# Nanobody mutations against a YqcC-like protein

The target is a YqcC-like domain-containing protein from Saccharophagus degradans.

Target sequence: MDLRANQLLSLLMDLEMHLRSASLWQAQLPSQAALASTQPFCVDTLEFQQWLQFVFIPRLRVLAETGQPLPLLCNVAPMVSDGDVFTGVNARAEIVHTLEQIDALISN

Starting nanobody (both chains are numbered sequentially): QVQLVESGGALVQPGGSLRLSCAASGFKYPILFLRWYRQAPGKEREWVAGMIALDGGTSYEDSVKGRFTISRDDARNTVYLQMNSLKPEDTAVYYCNVKSLRNYWGQGTQVTVSS

Modelled complex:
């Protein structure tokens, strides 16, 4: 757990860096409906990069920083490697590679 | 092809309980959110409960907090909604929703709470 936690935190930093390099990191929060635990999950338009920035990265970071169990399975890289998501985006290959490393780390 | 099939809807008396099931199949891409919605006659569809697939974190609409529980069984690819202390205002068609590459919806299952 501890060894995986440090590796995970490093990979999450790499992912953020690549998302920023690709101009997929935004300064403004999504609508409150998409984020708030007390708001409905009724927003159909949360884009995958927003999910990475506002759900995936922060939730995994908290788990790693607080020593809590990581998810048993993670298989997120196919969302990008399918070829439709982030098509033509700078640093797409780096994003896919980093997500593959995160998937492998969590699922092993 | 993706399929979501709800079941478990019934007529129950106030104070009763029901468990709804949503059998999921055919997903090729990661699931991001698992949700239940409901729609009463003449009303807009409203969100009831949700789960973040990554870590199982749950959230609920205020009027169902403490009465409804969303859960899942990964081995059976099934999402559940346990509904306790049912009230007449819970009468609605309940829909399963799964967000993956897109939003997928089930056909709905009718819950009626009446004396």
């Amino acid at each position: 757990m501890d060894l995986r936690a440090n590796q995970l935190l490093s990979l999450l930093m790499d992912l953020e860096m690549h998302l920023r390099s690709a101009s997929l990191w935004q300064a403004q929060l999504p609508s409150q409906a998409a984020l708030a635990s007390t708001q409905p999950f009724c927003v159909d338009t949360l884009e995958f990069q927003q999910w990475l920035q506002f759900v995936f990265i922060p939730r995994l970071r908290v788990l790693a920083e607080t020593g809590q169990p990581l998810p048993l399975l993670c298989n997120v890289a196919p969302m990008v490697s399918d070829g439709d998501v982030f098509t033509g985006v700078n640093a797409r290959a780096e994003i896919v590679h980093t997500l593959e490393q995160i998937d492998a780390l969590i699922s092993n | 092809q993706v399929q979501l099939v709800e079941s478990g809807g019934a007529l129950v008396q106030p104070g009763g309980s029901l468990r709804l099931s949503c059998a999921a199949s055919g997903f090729k891409y990661p699931i991001l959110f698992l949700r239940w919605y409901r729609q009463a006659p003449g009303k807009e569809r409203e969100w009831v409960a949700g789960m973040i697939a990554l870590d199982g974190g749950t959230s609920y609409e205020d009027s169902v907090k403490g009465r409804f529980t969303i859960s899942r069984d990964d081995a059976r690819n099934t999402v559940y909604l346990q509904m306790n202390s049912l009230k007449p205002e819970d009468t609605a068609v309940y829909y399963c929703n799964v967000k993956s590459l897109r939003n997928y919806w089930g056909q709905g299952t009718q819950v009626t709470v009446s004396s």

Every structure and effect here comes from a prediction model, and no binding was measured.

## CDR1 and CDR2

The first mutant, I31P with L34A, is predicted to weaken binding. Neither CDR1 position holds a steady target contact before or after, so the effect is probably indirect, perhaps through loop shape. Elsewhere, binder Pro30 loses target Val76 and binder Ile52 loses target Val55, while binder Leu101 gains target Val85.

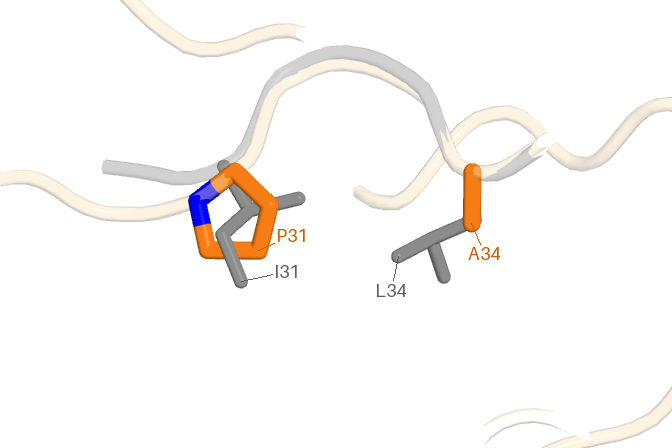
I31P and L34A, with no target residue near enough to draw; close-ups show old side chains gray, new ones orange and target residues blue. Throughout, dashed lines are the polar contacts of just the one model drawn; the discussion ignores those that don't recur across predictions.

According to the structural model, R35Y with L54V decreases binding. In CDR1, Arg35 only grazes target Val43 and Asp44, whereas tyrosine rests against Thr38 and Val43. In CDR2, Leu54 contacts target Phe56, Leu60 and Pro71, and the shorter valine trades Pro71 for Arg59. The pose also shifts, so neither mutation can be blamed alone.

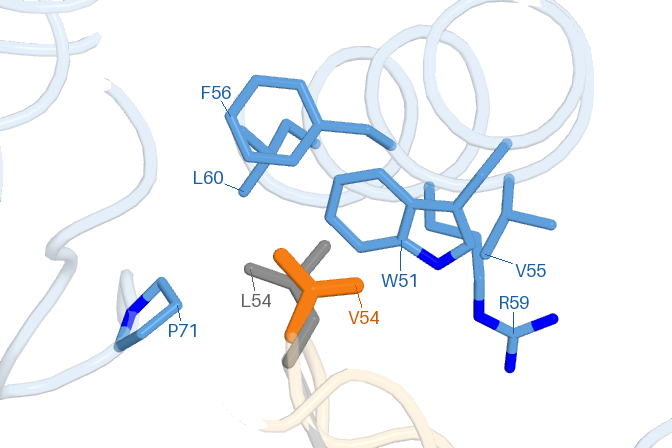
L54V with target Trp51, Val55, Phe56, Arg59, Leu60 and Pro71.

On this prediction, L34M with L54I would make binding weaker. Position 34 still has no steady partner. Ile54 keeps target Phe56 and Pro71 but swaps Leu60 for Cys74. Branching near the backbone may suit this hydrophobic patch poorly, though Met34 could also be responsible.

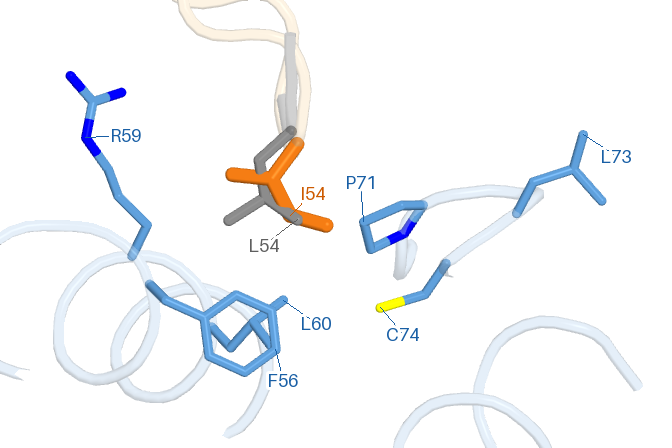
L54I with target Phe56, Arg59, Leu60, Pro71, Leu73 and Cys74.

L32V is predicted to weaken binding greatly. Leu32, in CDR1, sits against target Phe48, Trp51 and Met79, and with valine the model cannot place the nanobody confidently. Leucine's reach and shape probably matter in this nonpolar cluster.

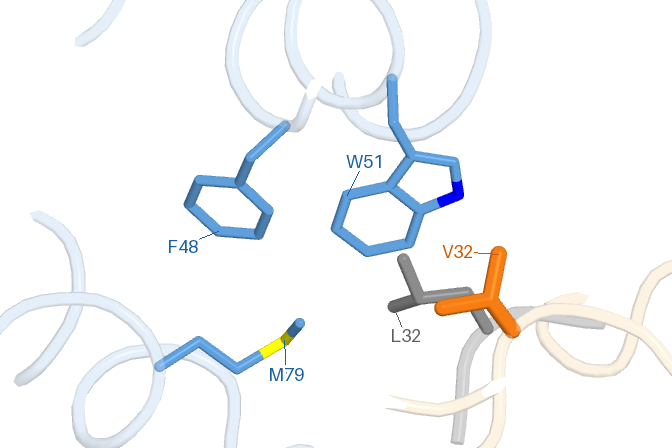
L32V with target Phe48, Trp51 and Met79.

In the model, S59T leaves binding essentially unaffected. This CDR2 serine brushes target Phe41, and threonine brushes Pro40 instead. Such marginal contact suggests there is little for an extra methyl group to change.

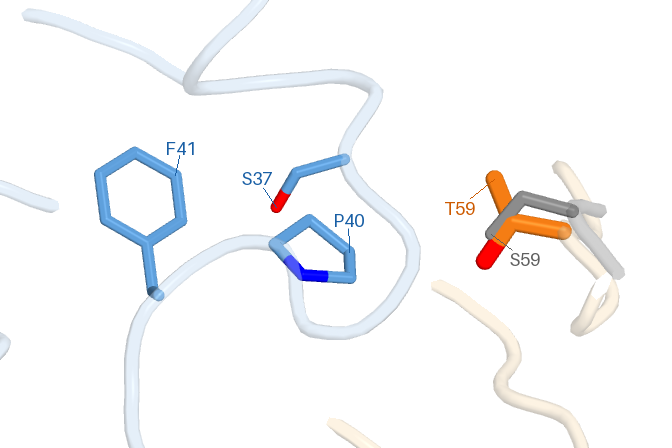
S59T with target Ser37, Pro40 and Phe41.

Y29S would make binding much weaker, on this prediction. The CDR1 tyrosine lies against target Asp82, while serine only skims Met79. Binder Pro30 gains target Pro78, but binder Phe33 loses target Leu46. Serine is probably too short to reach Asp82.

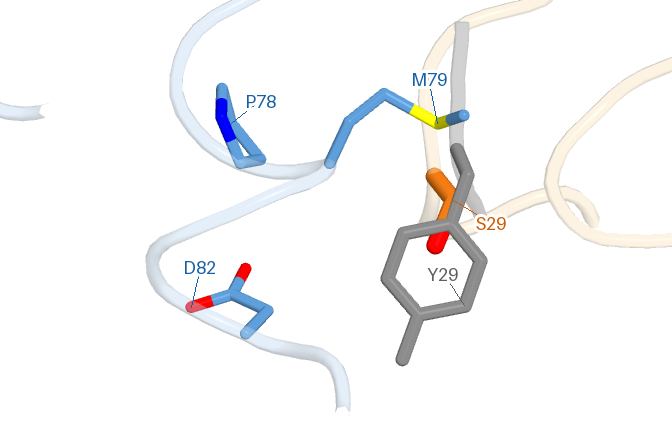
Y29S with target Pro78, Met79 and Asp82.

Y29R with R35K leaves predicted binding about the same. Arg29 replaces tyrosine's packing with a hydrogen bond to the backbone of target Asp82, and Lys35 turns a glancing contact into a salt bridge with target Asp44. Binder Pro30 and Phe33 lose target Asn75 and Leu46, respectively. Gains and losses may cancel, and neither mutation is carried forward.

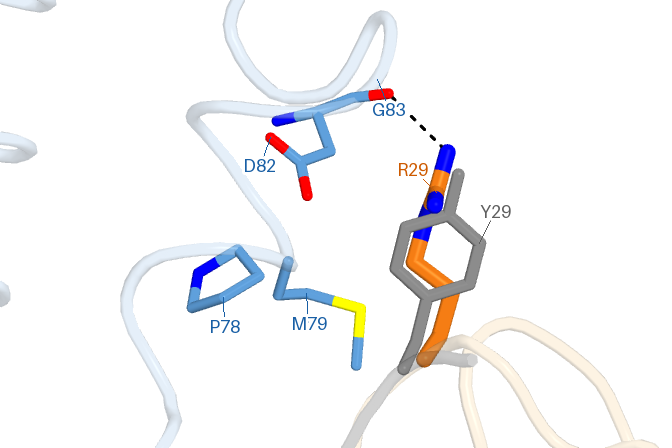
Y29R with target Pro78, Met79, Asp82 and Gly83.

According to the model, Y29W with L32R sharply decreases binding. No reliable pose emerges to compare with the old contacts, Tyr29 on target Asp82 and Leu32 on target Phe48, Trp51 and Met79. A charge in that nonpolar cluster is a plausible cause, but the tryptophan could contribute.

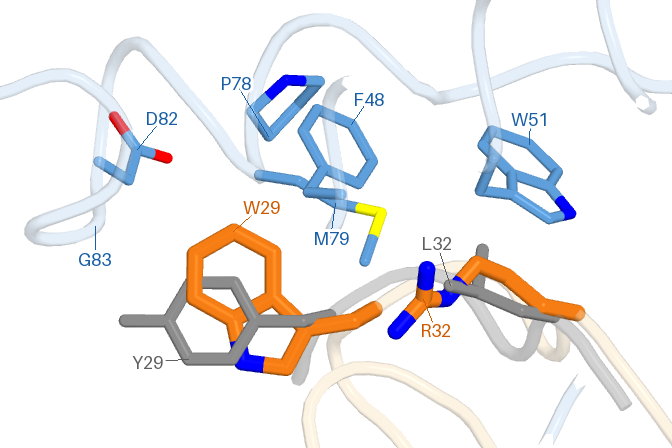
Y29W and L32R with target Phe48, Trp51, Pro78, Met79, Asp82 and Gly83.

On this prediction, F33V with R35M would make little difference to binding. Phe33, in CDR1, contacts target Phe41, Leu46 and Trp51, while valine reaches only Val43. Met35 leans on target Asp44, which arginine merely grazed. The contacts don't explain why losing the ring is tolerated, though methionine may compensate.

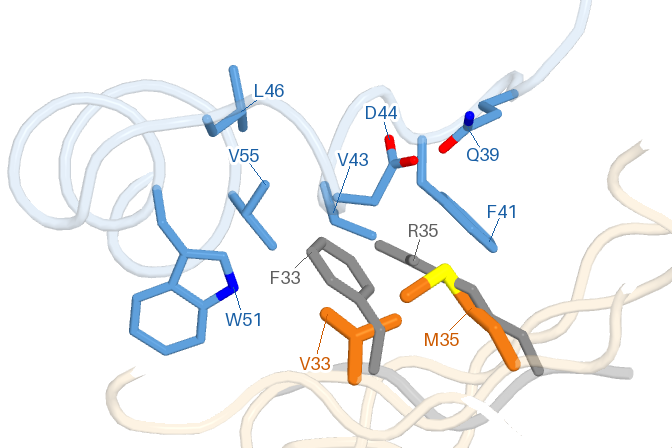
F33V and R35M with target Gln39, Phe41, Val43, Asp44, Leu46, Trp51 and Val55.

## CDR3 and the neighboring loops

K99Y is expected to weaken binding. Lys99, in CDR3, hardly meets target Leu46, whereas tyrosine hydrogen-bonds to its backbone. Meanwhile, binder Pro30 loses target Val76. The ring may disturb the fit, or the positive charge may be missed near target Asp44 and Glu47.

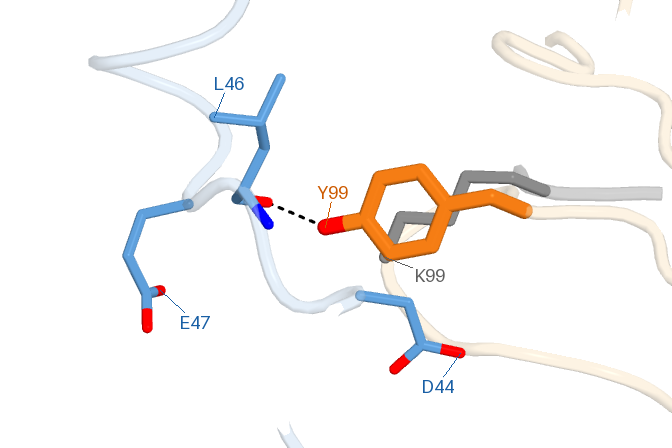
K99Y with target Asp44, Leu46 and Glu47.

The structural model has F33I with L54V decreasing binding severely, with no trustworthy placement of the nanobody. The mutant shrinks both Phe33, which contacts target Phe41, Leu46 and Trp51, and Leu54, which contacts target Phe56, Leu60 and Pro71. Trimming two hydrophobic contacts together may remove too much surface.

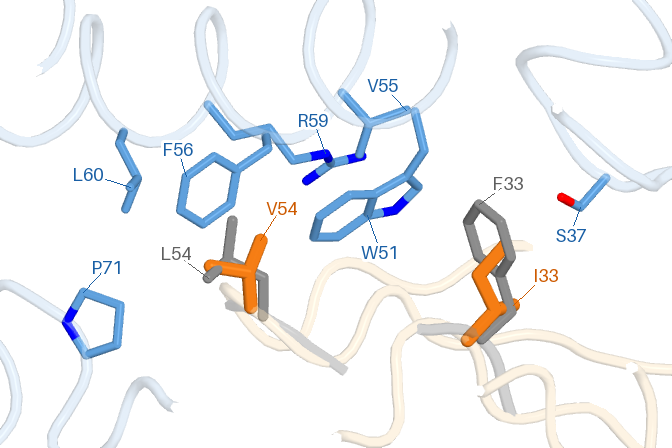
L54V and F33I with target Ser37, Trp51, Val55, Phe56, Arg59, Leu60 and Pro71.

L32G with S100R would make predicted binding far weaker, and the pose becomes uncertain. Glycine removes the side chain that meets target Phe48, Trp51 and Met79. In CDR3, a long, charged arginine replaces a serine that just brushes target Met79. Given L32V, losing leucine could be enough, but the effects are not separated.

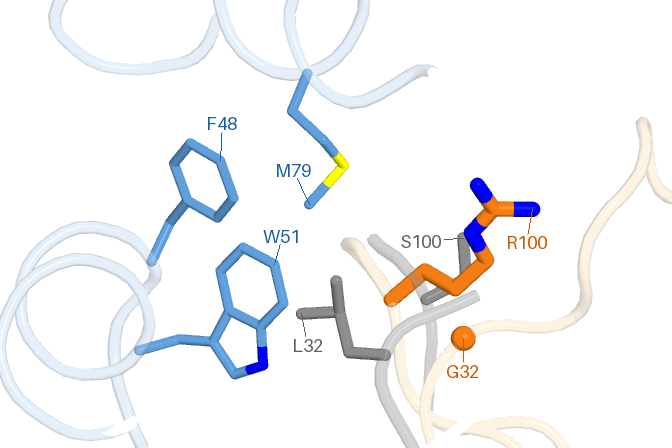
L32G and S100R laid onto the earlier design's pose, with target Phe48, Trp51 and Met79.

M51T with S100I is predicted to weaken binding greatly, again without a dependable pose. Met51, in CDR2, has no steady target contact, and Ser100 only skims target Met79, so the old contacts explain little. Methionine may support its loop, or position 100 may lack room for larger residues.

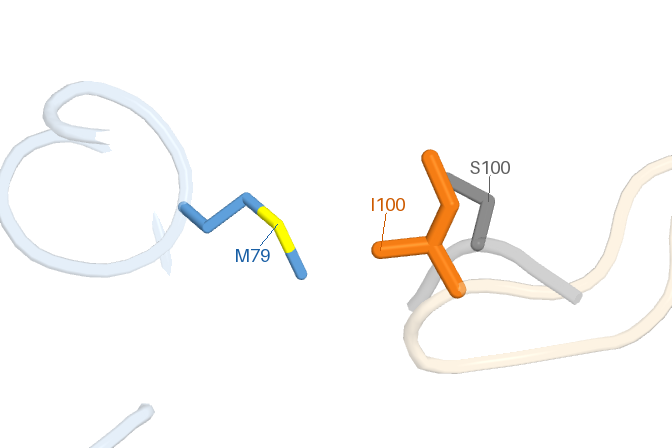
S100I with target Met79.

According to the structural model, L101N increases binding. Leu101, in CDR3, presses against target Met79, whereas asparagine scarcely reaches it, and binder Pro30 gains target Pro78. A smaller, polar residue here may let CDR1 settle better, although that same Pro78 contact did not rescue Y29S. This mutant becomes the best design so far, and the next ones build on it.

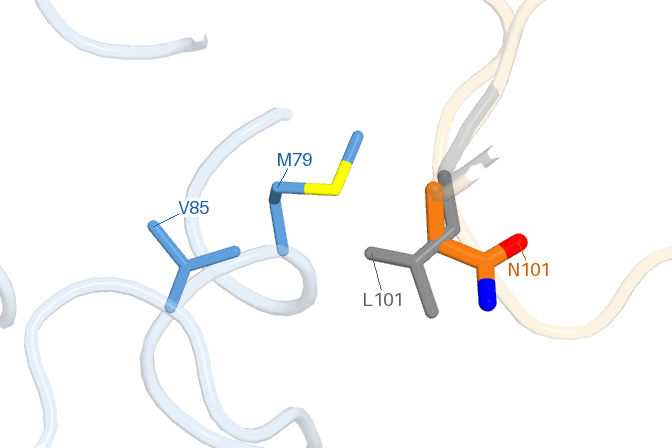
L101N with target Met79 and Val85.

On this prediction, Y29W with L32F would make binding much weaker than in the L101N design. There, Tyr29 lies against target Asp82 and Gly83 and hydrogen-bonds to the Asp82 backbone, while Leu32 meets target Phe48, Trp51 and Met79. With both enlarged, the model settles on no convincing arrangement. Crowding is plausible at either position.

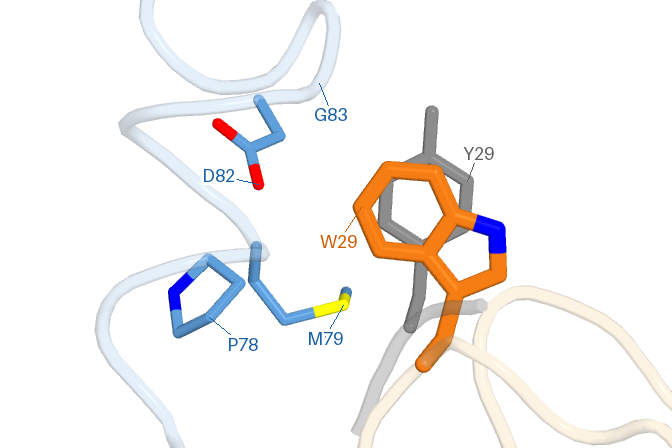
Y29W with target Pro78, Met79, Asp82 and Gly83.

N101Y weakens predicted binding. Where asparagine only grazes target Met79, tyrosine contacts Met79 and Val85 and hydrogen-bonds to Asp84. Binder Arg35 also gains contact with target Phe41 and a salt bridge to Asp44. These additions don't explain the decline, but both leucine and tyrosine fare worse than asparagine, suggesting that hydrophobic bulk is unhelpful here.

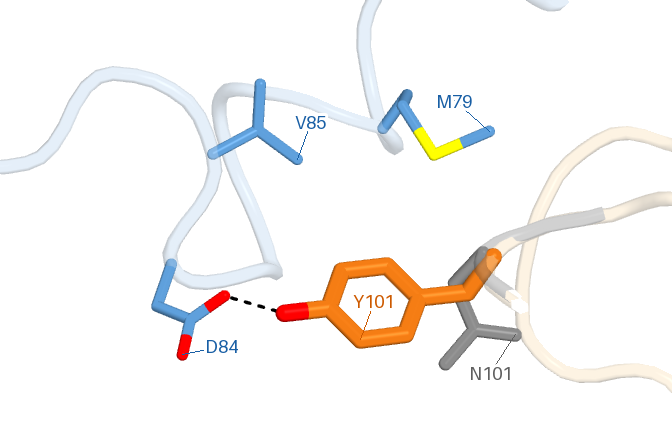
N101Y with target Met79, Asp84 and Val85.

## CDR2 around target Arg59

In the model, I52V with L54F increases binding. Val52 keeps isoleucine's contacts with target Val55 and Arg59. Phe54 retains leucine's partners, target Phe56, Leu60 and Pro71, and adds Trp51 and Arg59. Binder Phe33 also gains target Val55. The ring probably fills this patch more fully, perhaps with valine making room, but neither mutation is tested alone. Both join L101N in the best design so far.

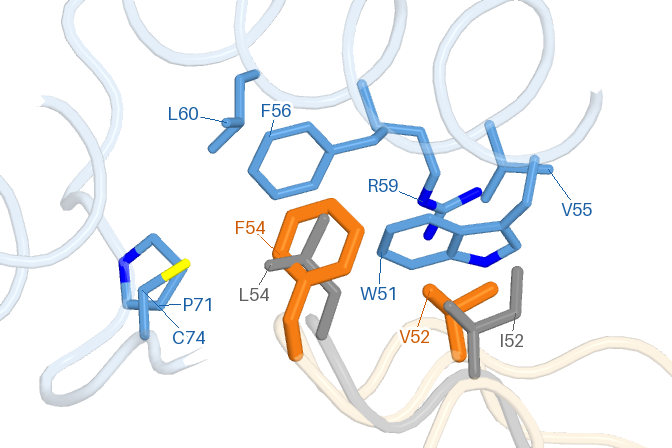
L54F and I52V with target Trp51, Val55, Phe56, Arg59, Leu60, Pro71 and Cys74.

On this prediction, G57D would make binding weaker. Gly57, in CDR2, has only slight contact with target Arg59, while aspartate rests against it and forms a salt bridge. However, binder Phe33 and Val52 both lose target Val55. The new charge pair may pull the loops away from their hydrophobic contacts, or the turn may need glycine's flexibility.

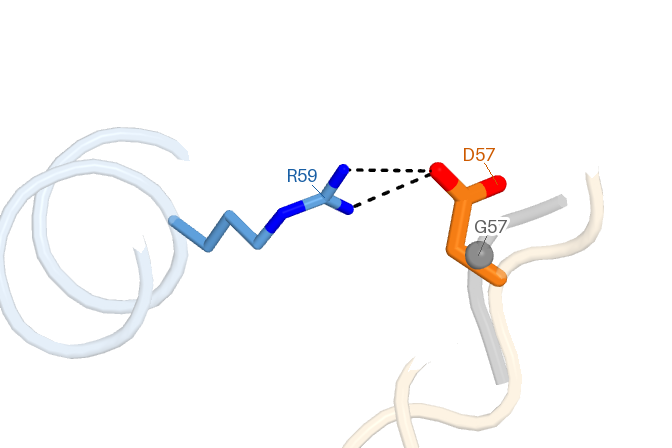
G57D with target Arg59.

## The whole interface

The best design overall carries I52V, L54F and L101N. It is predicted to bind far better than the starting nanobody, with moderate confidence in the modelled interface.

Final sequence: QVQLVESGGALVQPGGSLRLSCAASGFKYPILFLRWYRQAPGKEREWVAGMVAFDGGTSYEDSVKGRFTISRDDARNTVYLQMNSLKPEDTAVYYCNVKSNRNYWGQGTQVTVSS

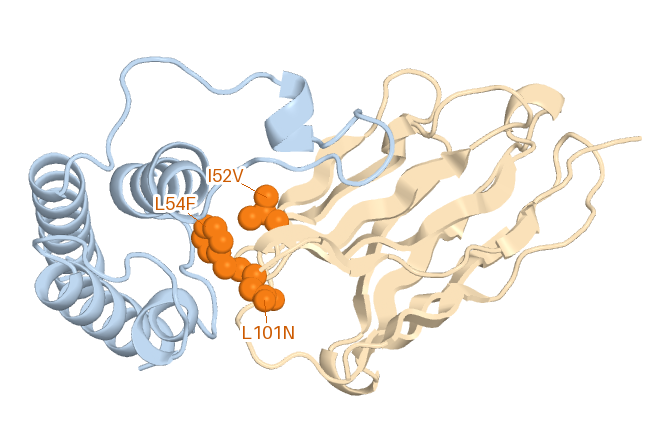
The final complex, with the target pale blue, the binder pale orange and side chains that differ from the start as orange spheres.

The predictions favor hydrophobic coverage around target Trp51. Binder Leu32 meets Phe48, Trp51 and Met79, and every mutant replacing it fares far worse, though only valine is tested alone. Binder Phe33 covers target Leu46, Trp51 and Val55, with valine tolerated alongside R35M. Phenylalanine at binder position 54, paired with Val52, is the favored way to span target Trp51, Phe56, Arg59, Leu60 and Pro71.

Around that core, binder position 29 seems to need a side chain long enough to reach target Asp82, such as tyrosine or, alongside R35K, arginine. Binder Pro30 lies against target Asn75, Val76, Pro78 and Met79, and position 101 does best with a small, polar asparagine. Salt bridges join binder Arg35 to target Asp44 and binder Asp55 to target Arg59. Binder Trp47 also contacts target Thr38, and binder Asn103 hydrogen-bonds to the target's Asp44 backbone.

The predictions argue against replacing binder Leu32, shortening Tyr29 to serine, or adding tyrosine at 99 or 101 or aspartate at 57. Valine or isoleucine at 54 and larger residues at 100 also look unfavorable, though they appear only in double mutants. On this target, an added hydrogen bond or salt bridge is not enough by itself to improve predicted binding.